# Mutational analysis of a nanobody against a DUF2249 domain-containing protein

## The target surface and the starting interface

The surface covered by the binder combines a helical face lined with small nonpolar side chains, a strand carrying an aromatic residue followed by an acid, and loops that are partly acidic and partly polar. It belongs to a DUF2249 domain-containing protein from Opitutaceae bacterium, and the sequence used may be one domain of it. The binder is a nanobody. Structures and binding outcomes alike were computed by scoring modelled complexes; nothing was measured.

Target sequence: MPDTTTLPEELFDARQLPCEIKRPAVIARCCQLPLGRSFIFLNGHDPVPLRRHLDQTFPGCFRWEPLACEEADSIRLRVTKTAEPVGGFGEAASFSCS

Starting nanobody sequence: QVQLQESGGGLVQAGGSLRLSCAASGSNFENNLVGWYRQAPGKQREFVAISVGGLVAPAGSVKGRFTISRDNAKNTVYLQMNSLEPEDTAVYYCNVQDSRGQYWGQGTQVTVSA

Here is the predicted structure of the unmutated complex.
Amino acid sequence: MPDTTTLPEELFDARQLPCEIKRPAVIARCCQLPLGRSFIFLNGHDPVPLRRHLDQTFPGCFRWEPLACEEADSIRLRVTKTAEPVGGFGEAASFSCS
Amino acid sequence: QVQLQESGGGLVQAGGSLRLSCAASGSNFENNLVGWYRQAPGKQREFVAISVGGLVAPAGSVKGRFTISRDNAKNTVYLQMNSLEPEDTAVYYCNVQDSRGQYWGQGTQVTVSA
């Protein structure tokens, strides 16, 4: 087996985070990703409003990919930064929980 | 093989301060999600504070009193607790998440007397 260093996909388990913390934390994680890198988002449900907000605010910058999840009532998503957002992530961190 | 060791707990009077430390070995957690949680007797574990990327975010109940920080060179995360109240009495746990999963320390007791 080849001995290669793989780029880590860090876990972000949001299931114990309050709603008002979860959204700015996910946005902060997305802001800090290097281009082309990913993290693994683990949540109790598909965060449709958050995904929609990021896709509307930063079109084409992130890809959300469902992954197999062994835990019932949970969802795993790979989140990949596919482009750098024009103008940065400034006001997006203030997105309210819906 | 990530091992977390909390320290800095103890007995303190209301209004006092403590700084908790959580030293990690077996992982460089510069890019990791790190956090503090607490569990009082008979209660569920609750969120206290998180640090991820450039964000630090305390729970609403401790905002303005508790501050999470980290020293990446020492692979250590801190929780500065000011203006402590008896309701802050709990075992405090450090949590670190990396590409392999998430890890919890054994906990450190904080007791705040009236």
């Amino acid at each position: 087996m080849p001995d290669t260093t793989t780029l880590p996909e860090e876990l972000f388990d949001a299931r114990q985070l309050p709603c008002e913390i979860k959204r700015p934390a996910v946005i902060a994680r997305c802001c800090q990703l290097p281009l082309g890198r990913s993290f693994i988002f683990l949540n109790g449900h598909d965060p449709v409003p958050l995904r929609r907000h990021l896709d509307q605010t930063f079109p084409g910058c992130f890809r959300w990919e469902p992954l197999a999840c062994e835990e019932a009532d949970s969802i795993r998503l790979r989140v990949t930064k596919t482009a750098e957002p024009v103008g940065g992530f400034g006001e997006a961190a203030s997105f309210s929980c819906s | 093989q990530v091992q977390l060791q909390e320290s800095g707990g103890g007995l303190v009077q209301a209004g006092g301060s403590l700084r908790l430390s959580c030293a990690a070995s077996g992982s460089n957690f510069e890019n990791n999600l790190v956090g503090w949680y607490r569990q009082a007797p008979g209660k569920q574990r609750e969120f206290v504070a998180i640090s991820v990327g450039g964000l630090v975010a305390p729970a609403g109940s401790v905002k303005g009193r508790f501050t999470i920080s980290r020293d990446n060179a020492k692979n250590t995360v801190y929780l500065q607790m000011n203006s402590l109240e008896p309701e802050d009495t709990a075992v405090y746990y450090c949590n670190v998440q990396d590409s392999r999963g998430q890890y919890w320390g054994q906990g450190t007791q904080v007791t705040v007397s009236a």

Residues are numbered sequentially along each chain, not by an antibody scheme.

In the starting model, binder CDR2 lay over the target helices: L55 packed on P24, A25 and A28, V52 on F12, A25 and R29, I50 on L17, and A57 on I21. In CDR1, L33 packed on F12 and the backbone of N31 hydrogen-bonded to R29. CDR3 followed the strand and the acidic loop. There Q97 packed on L11 and D13 and bonded to the D13 backbone, D98 paired backbone to backbone with L11, S99 packed on P8 and E10 and made a backbone hydrogen bond to E10, and Q102 hydrogen-bonded to D13. Framework residues Y37, R45 and F47 covered Q16, L17, P18 and I21.

Each trial below was compared with the template, meaning the best design so far.

## Trial 1: L55→D

The effect of L55→D on binding, judged against the template, was predicted to be a large reduction. L55 had packed on target residues P24, A25 and A28; D55 kept only A28. The hydrogen bonds from N31 to R29 and from R45 to Q16 also disappeared, although V52 gained contact with A28. A likely reason is that a charged side chain is poorly suited to this nonpolar patch. The template was unchanged.

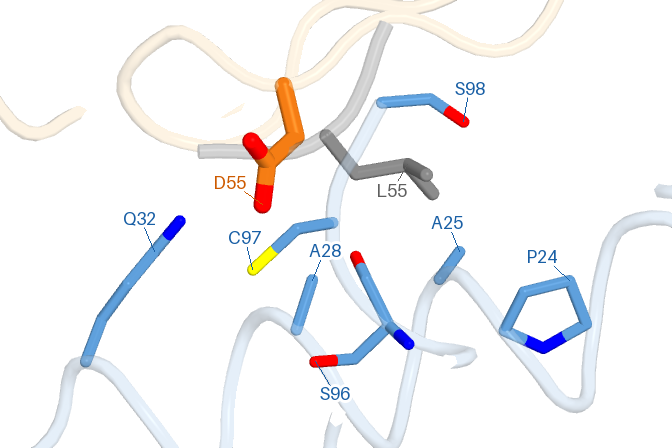
Close-up of L55→D, with the old side chain in gray, the new one in orange and target residues, including P24, A25 and A28, in blue. In every panel, a dashed line is a polar contact in that particular model; a bond that most other predictions lack is treated as absent in the text.

## Trial 2: G54→S/S99→I

G54→S/S99→I was predicted to render the binder far less potent at binding the target. Binder G54, in CDR2, had made only marginal contact with Q32. S99, in CDR3, had packed on P8 and E10 and bonded to E10 through its backbone. The model did not place either new residue reliably, so their contacts cannot be read. Isoleucine's greater bulk and lack of polarity may suit the acidic loop poorly, but the two mutations were not separated. The template stayed in place.

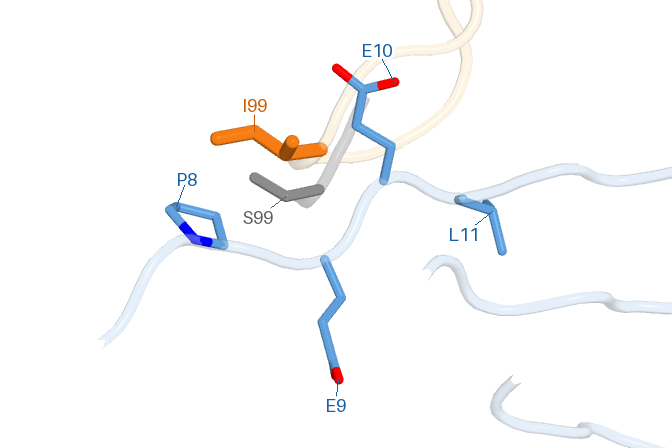
Close-up of S99→I, with target residues P8, E9, E10 and L11.

## Trial 3: L55→D/Q102→S

Change: L55→D/Q102→S. Predicted effect on the binder's hold on the target: looser. D55 gave up the packing of L55 on P24, A25 and A28 for a hydrogen bond to Q32. Q102 had packed on and hydrogen-bonded to D13, whereas the shorter S102 only grazed L11. V52 gained packing on A28 and a backbone hydrogen bond to Q32. These new contacts presumably did not make up for the lost nonpolar packing and the lost bond to D13, though the share of each mutation is unknown. The pair was not carried forward.

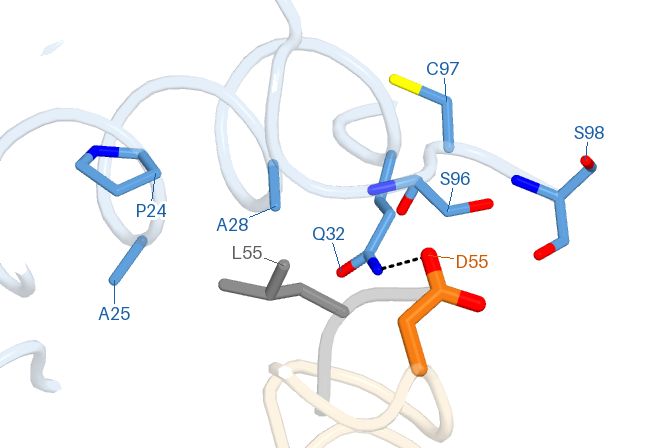
Close-up of L55→D in the double mutant, with target residues including P24, A25, A28 and Q32.

## Trial 4: G53→I/S99→D

The G53→I/S99→D variant was predicted to show far weaker binding than the template. G53, in CDR2, had touched Q32 only lightly, while S99 had packed on P8 and E10 and bonded to E10 through its backbone. Neither replacement was positioned with confidence. Placing the negative charge of D99 near E10 may have caused repulsion, but I53 changed at the same time and could also have contributed. The template remained as it was.

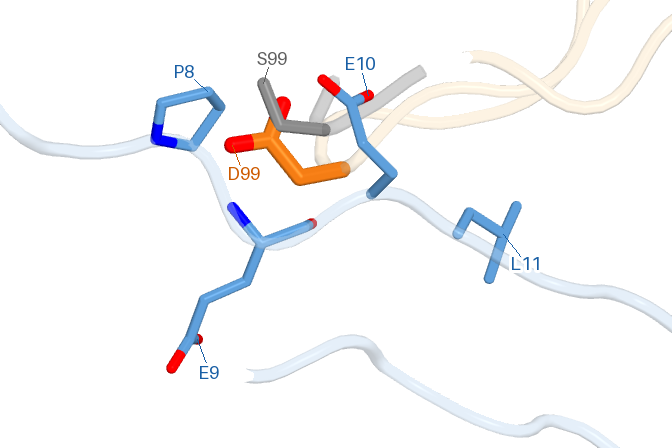
Close-up of S99→D, with the variant laid onto the earlier design's pose and target residues P8, E9, E10 and L11 drawn.

## Trial 5: L33→I/G54→D

L33→I/G54→D against the target: predicted unfavorable. I33 kept the CDR1 packing on F12 and added R29, while D54 found no lasting partner on the target. Elsewhere, V52 exchanged A25 for A28, and Q97 lost its packing on L11. The contact lost by Q97 may have mattered, but nothing in the modelled interface shows which mutation was responsible. The template was retained.

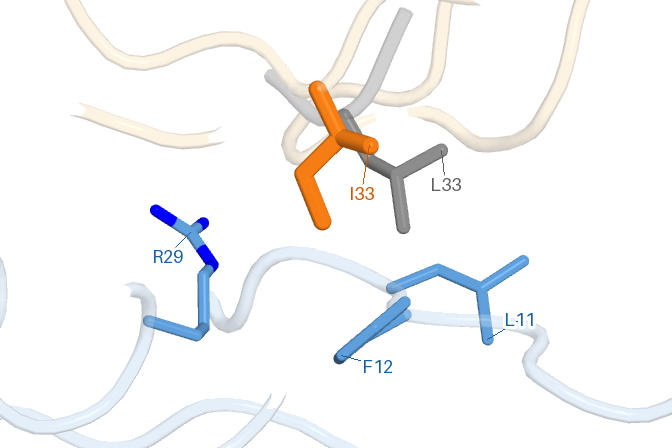
Close-up of L33→I, with target residues L11, F12 and R29.

## Trial 6: N31→R

With N31→R, the binder was predicted to grip the target better. N31, in CDR1, had touched the target through a backbone hydrogen bond to R29. R31 kept that bond and extended its side chain over E10 and P34. The backbone bond from S99 to E10 was lost. Attraction between the positive arginine and the negative E10 is a plausible reason for the gain. This mutation became part of the template.

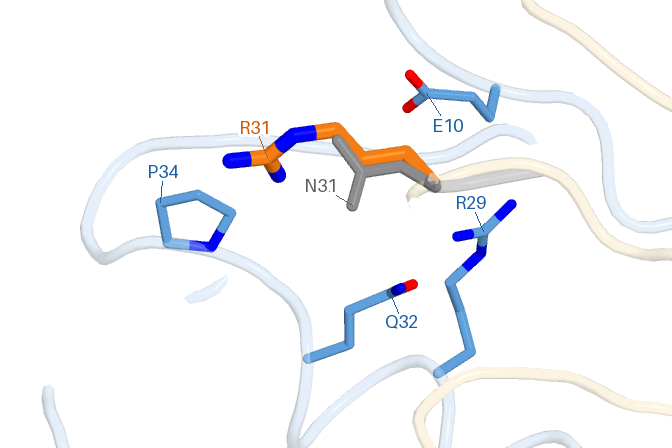
Close-up of N31→R, with target residues E10, R29, Q32 and P34.

## Trial 7: L55→R/P58→H

The effect of L55→R/P58→H on binding, judged against the template, was predicted to be a large reduction. L55 had packed on P24, A25 and A28, and P58, also in CDR2, had come only marginally close to I21. The model gave no dependable position for R55 or H58. A charged arginine probably fits poorly among small nonpolar residues, although the contribution of P58→H remains open. The pair was dropped.

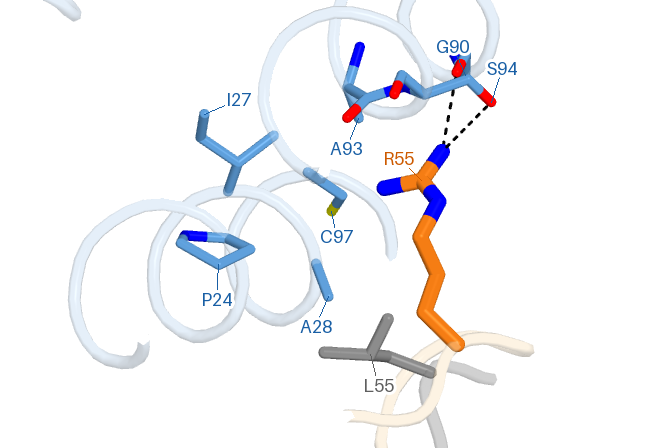
Close-up of L55→R, with target residues including P24, I27 and A28.

## Trial 8: R31→L

R31→L was predicted to render the binder less potent at binding the target. L31 kept the backbone hydrogen bond to R29 but exchanged the side-chain contacts with E10 and P34 for packing on Q32. S99 regained its packing on E10 and its backbone bond there, while D98 came close to E10 with a like charge. Leucine has no charge with which to answer E10, which probably explains the loss. R31 stayed in the template.

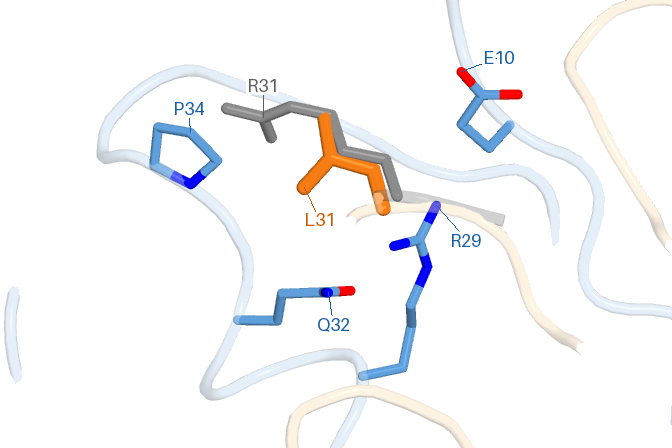
Close-up of R31→L, with target residues E10, R29, Q32 and P34.

## Trial 9: L33→N

Change: L33→N. Predicted effect on the binder's hold on the target: looser. L33 had packed on F12. N33 made only slight contact with L11, F12 and R29. The smaller, polar asparagine probably offered the aromatic F12 less nonpolar cover. L33 was kept.

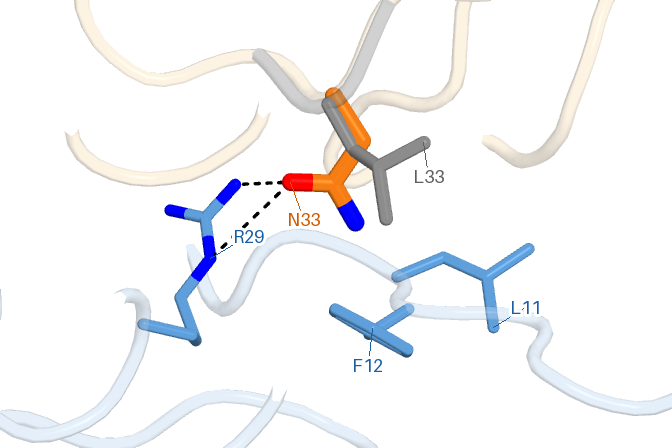
Close-up of L33→N, with target residues L11, F12 and R29.

## Trial 10: L33→N/A57→F

The L33→N/A57→F variant was predicted to show stronger binding than the template. Here N33 packed on F12 and hydrogen-bonded to R29. In CDR2, A57 had reached only I21, whereas F57 packed on I21, P24, A25 and A28. V52 gained a backbone hydrogen bond to Q32 but lost A25, L55 lost P24, and E30 lost its backbone bond to Q32. Since L33→N alone was predicted to be unfavorable, the gain appears to depend on F57, whose larger nonpolar surface suits this patch. A57→F was not tested alone. Both mutations entered the template.

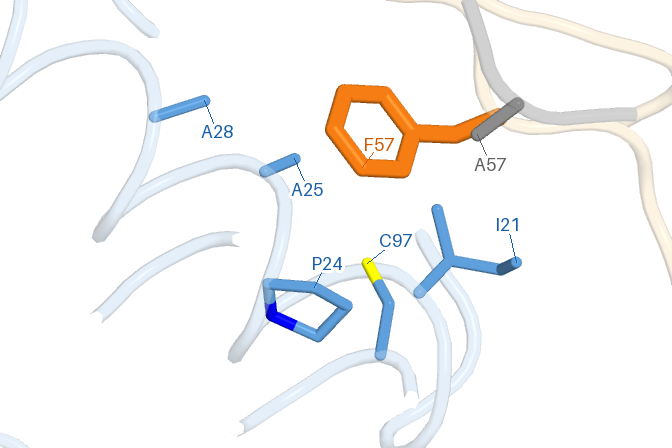
Close-up of A57→F, with target residues I21, P24, A25, A28 and C97.

## Trial 11: P58→Y/Q102→S

P58→Y/Q102→S against the target: predicted unfavorable. Y58 touched I21 no more than P58 had. S102 still packed on D13 but lost the hydrogen bond made by Q102. Q97 also lost its packing on L11, while W104 gained contact with Q16. The missing bond to D13 may have contributed, but this pair alone cannot assign the cost. The template was left unchanged.

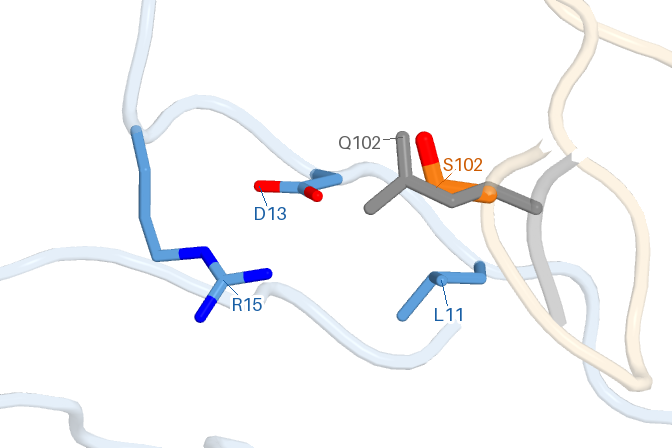
Close-up of Q102→S, with target residues L11, D13 and R15.

## Trial 12: P58→Y

With P58→Y, the binder was predicted to grip the target worse. Contact with I21 remained slight, W104 again gained packing on Q16, and R31 lost its packing on E10. That last change may account for part of the loss, though how a mutation at position 58 would cause it is not evident from the contacts. P58 was retained.

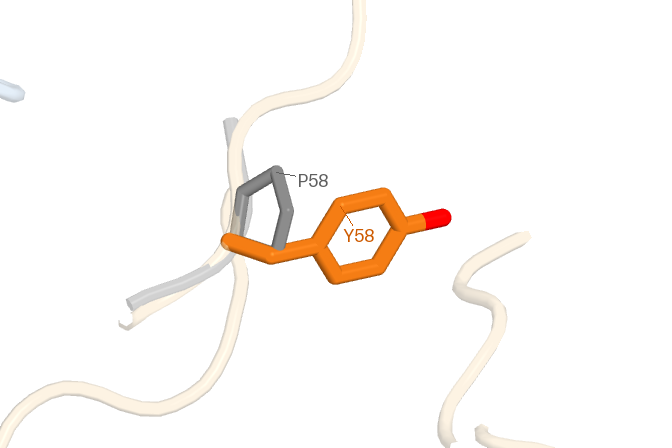
Close-up of P58→Y, with no target residue close enough to be drawn.

## Trial 13: N28→I/V56→N

The effect of N28→I/V56→N on binding, judged against the template, was predicted to be an improvement. Neither position, one in CDR1 and the other in CDR2, had a lasting target contact before or after the change. The one gain at the interface was a hydrogen bond from N32 to E10. This polar contact may have helped, but the contacts do not explain how the mutations produced it or which one mattered. Both were carried forward.

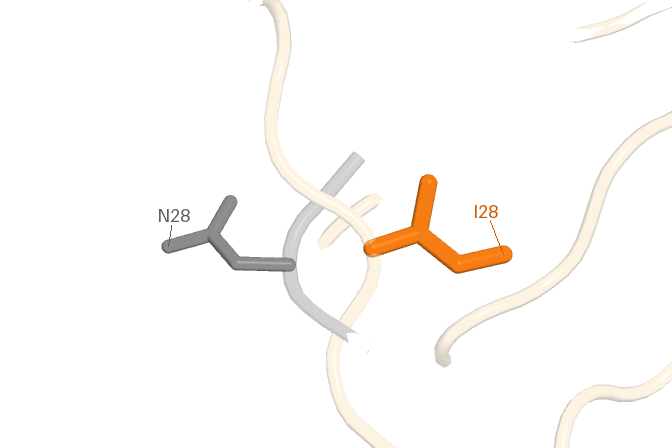
Close-up of N28→I, with no target residue close enough to be drawn.

## Trial 14: F57→D/D98→Q

F57→D/D98→Q was predicted to render the binder far less potent at binding the target. F57 had packed on P24, A25 and A28, and D98 had paired with L11 through the backbone. Neither new residue was modelled reliably. Replacing a large aromatic with a charged side chain probably removed nonpolar cover from the helices, but the effect of D98→Q cannot be separated. The template was kept.

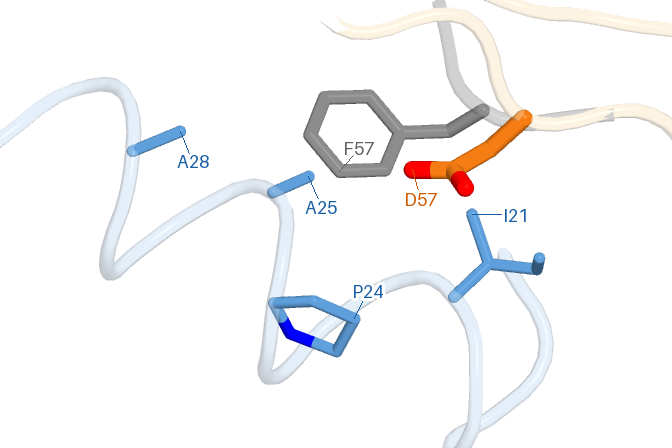
Close-up of F57→D, with target residues I21, P24, A25 and A28.

## Trial 15: F57→W/G101→D

Change: F57→W/G101→D. Predicted effect on the binder's hold on the target: much looser. W57 still packed on P24 and A25 and gained I21, but lost A28. D101 gave up the slight contact of G101 with L11. Hydrogen bonds from R31 and N33 to R29, and from N32 to E10, were also lost. The loss of these polar contacts probably outweighed the packing that remained, with neither mutation identifiable as the cause. The pair was not adopted.

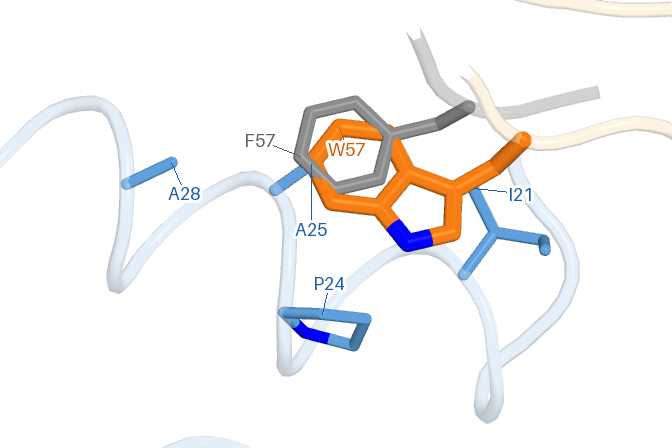
Close-up of F57→W, with target residues I21, P24, A25 and A28.

## Trial 16: V52→L/L55→V

The V52→L/L55→V variant was predicted to show far weaker binding than the template. V52 had packed on F12 and R29 and made a backbone hydrogen bond to Q32; L55 by now only brushed A28 and Q32. Neither replacement had a trustworthy position. Both swaps preserved nonpolar character, so a change in side-chain size is one possible reason, but the contacts do not settle it. The template was unchanged.

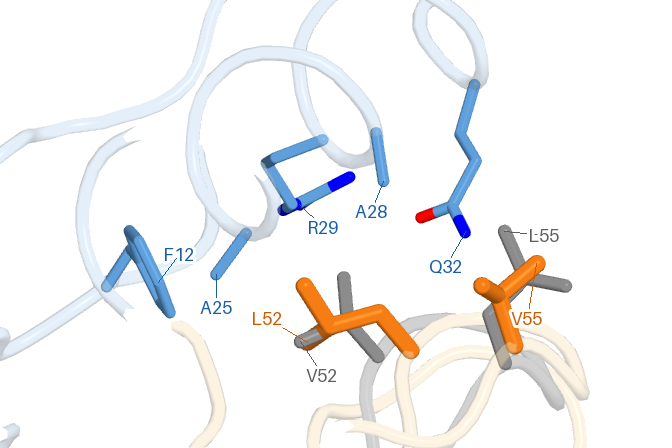
Close-up of V52→L and L55→V, with target residues F12, A25, A28, R29 and Q32.

## Trial 17: I50→W/D98→S

I50→W/D98→S against the target: predicted highly unfavorable. W50 reached F12 and A25 as well as the L17 already covered by I50. S98, however, only skimmed E10 and L11, without the backbone pairing of D98. R31 lost its packing on E10, N32 its hydrogen bond to E10, and V52 its packing on F12. The broader contact of tryptophan presumably did not compensate for these losses, whose source cannot be assigned to one mutation. The pair was rejected.

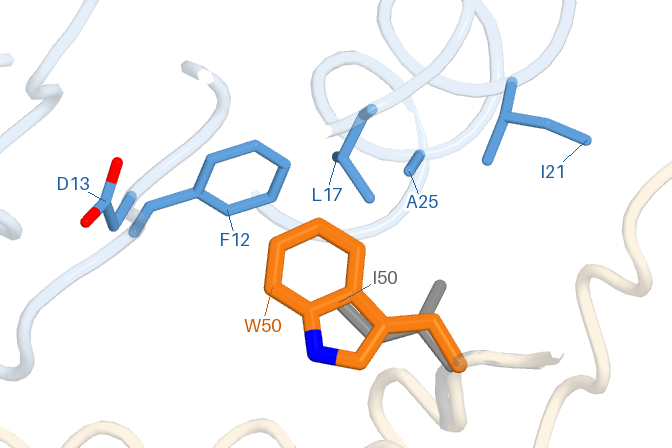
Close-up of I50→W, with target residues including F12, L17, I21 and A25.

## The final design

The best design was the template formed in trial 13. It carries N28→I, N31→R, L33→N, V56→N and A57→F, and was predicted to bind far better than the starting nanobody.

Final nanobody sequence: QVQLQESGGGLVQAGGSLRLSCAASGSIFERNNVGWYRQAPGKQREFVAISVGGLNFPAGSVKGRFTISRDNAKNTVYLQMNSLEPEDTAVYYCNVQDSRGQYWGQGTQVTVSA

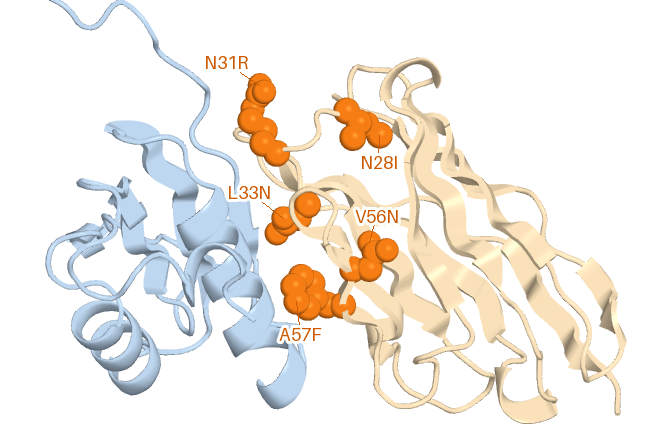
The whole final complex, with the target in pale blue, the binder in pale orange and the side chains that differ from the start shown as orange spheres.

## What this target wants from a binder

Over the helical patch of P24, A25 and A28, the predictions favor nonpolar side chains. Position 57 appears to want a large aromatic, with phenylalanine the best supported; aspartate and tryptophan fared much worse, each alongside a second mutation. At position 55, aspartate alone was predicted to be costly, and every other replacement also failed in combination. Charge is best avoided there.

Near E10, a positive side chain is favored at position 31: arginine improved on asparagine, and replacing it with leucine was predicted to be a step back. S99 is best left small and uncharged, since isoleucine and aspartate both failed, though always with a partner mutation. Position 33 depends on context: asparagine was unfavorable alone but acceptable beside F57, where it packed on F12 and bonded to R29.

Along the strand, Q97 and Q102 supply polar contacts to D13, and D98 pairs with L11 through its backbone. Changes at 98 and 102 came only in losing pairs, so keeping both residues is the cautious choice. The same caution applies to I50 and V52, which cover L17 and F12, and to G53, G54 and G101. P58 should stay, since tyrosine alone was predicted to loosen the complex. Framework residues Y37, R45 and F47 cover Q16, L17, P18 and I21, but were never varied.

Finally, added contact was not enough by itself: larger side chains at 50 and 57 coincided with lost polar contacts elsewhere. The predictions favor nonpolar cover over the helices together with an intact polar network around E10, D13 and R29.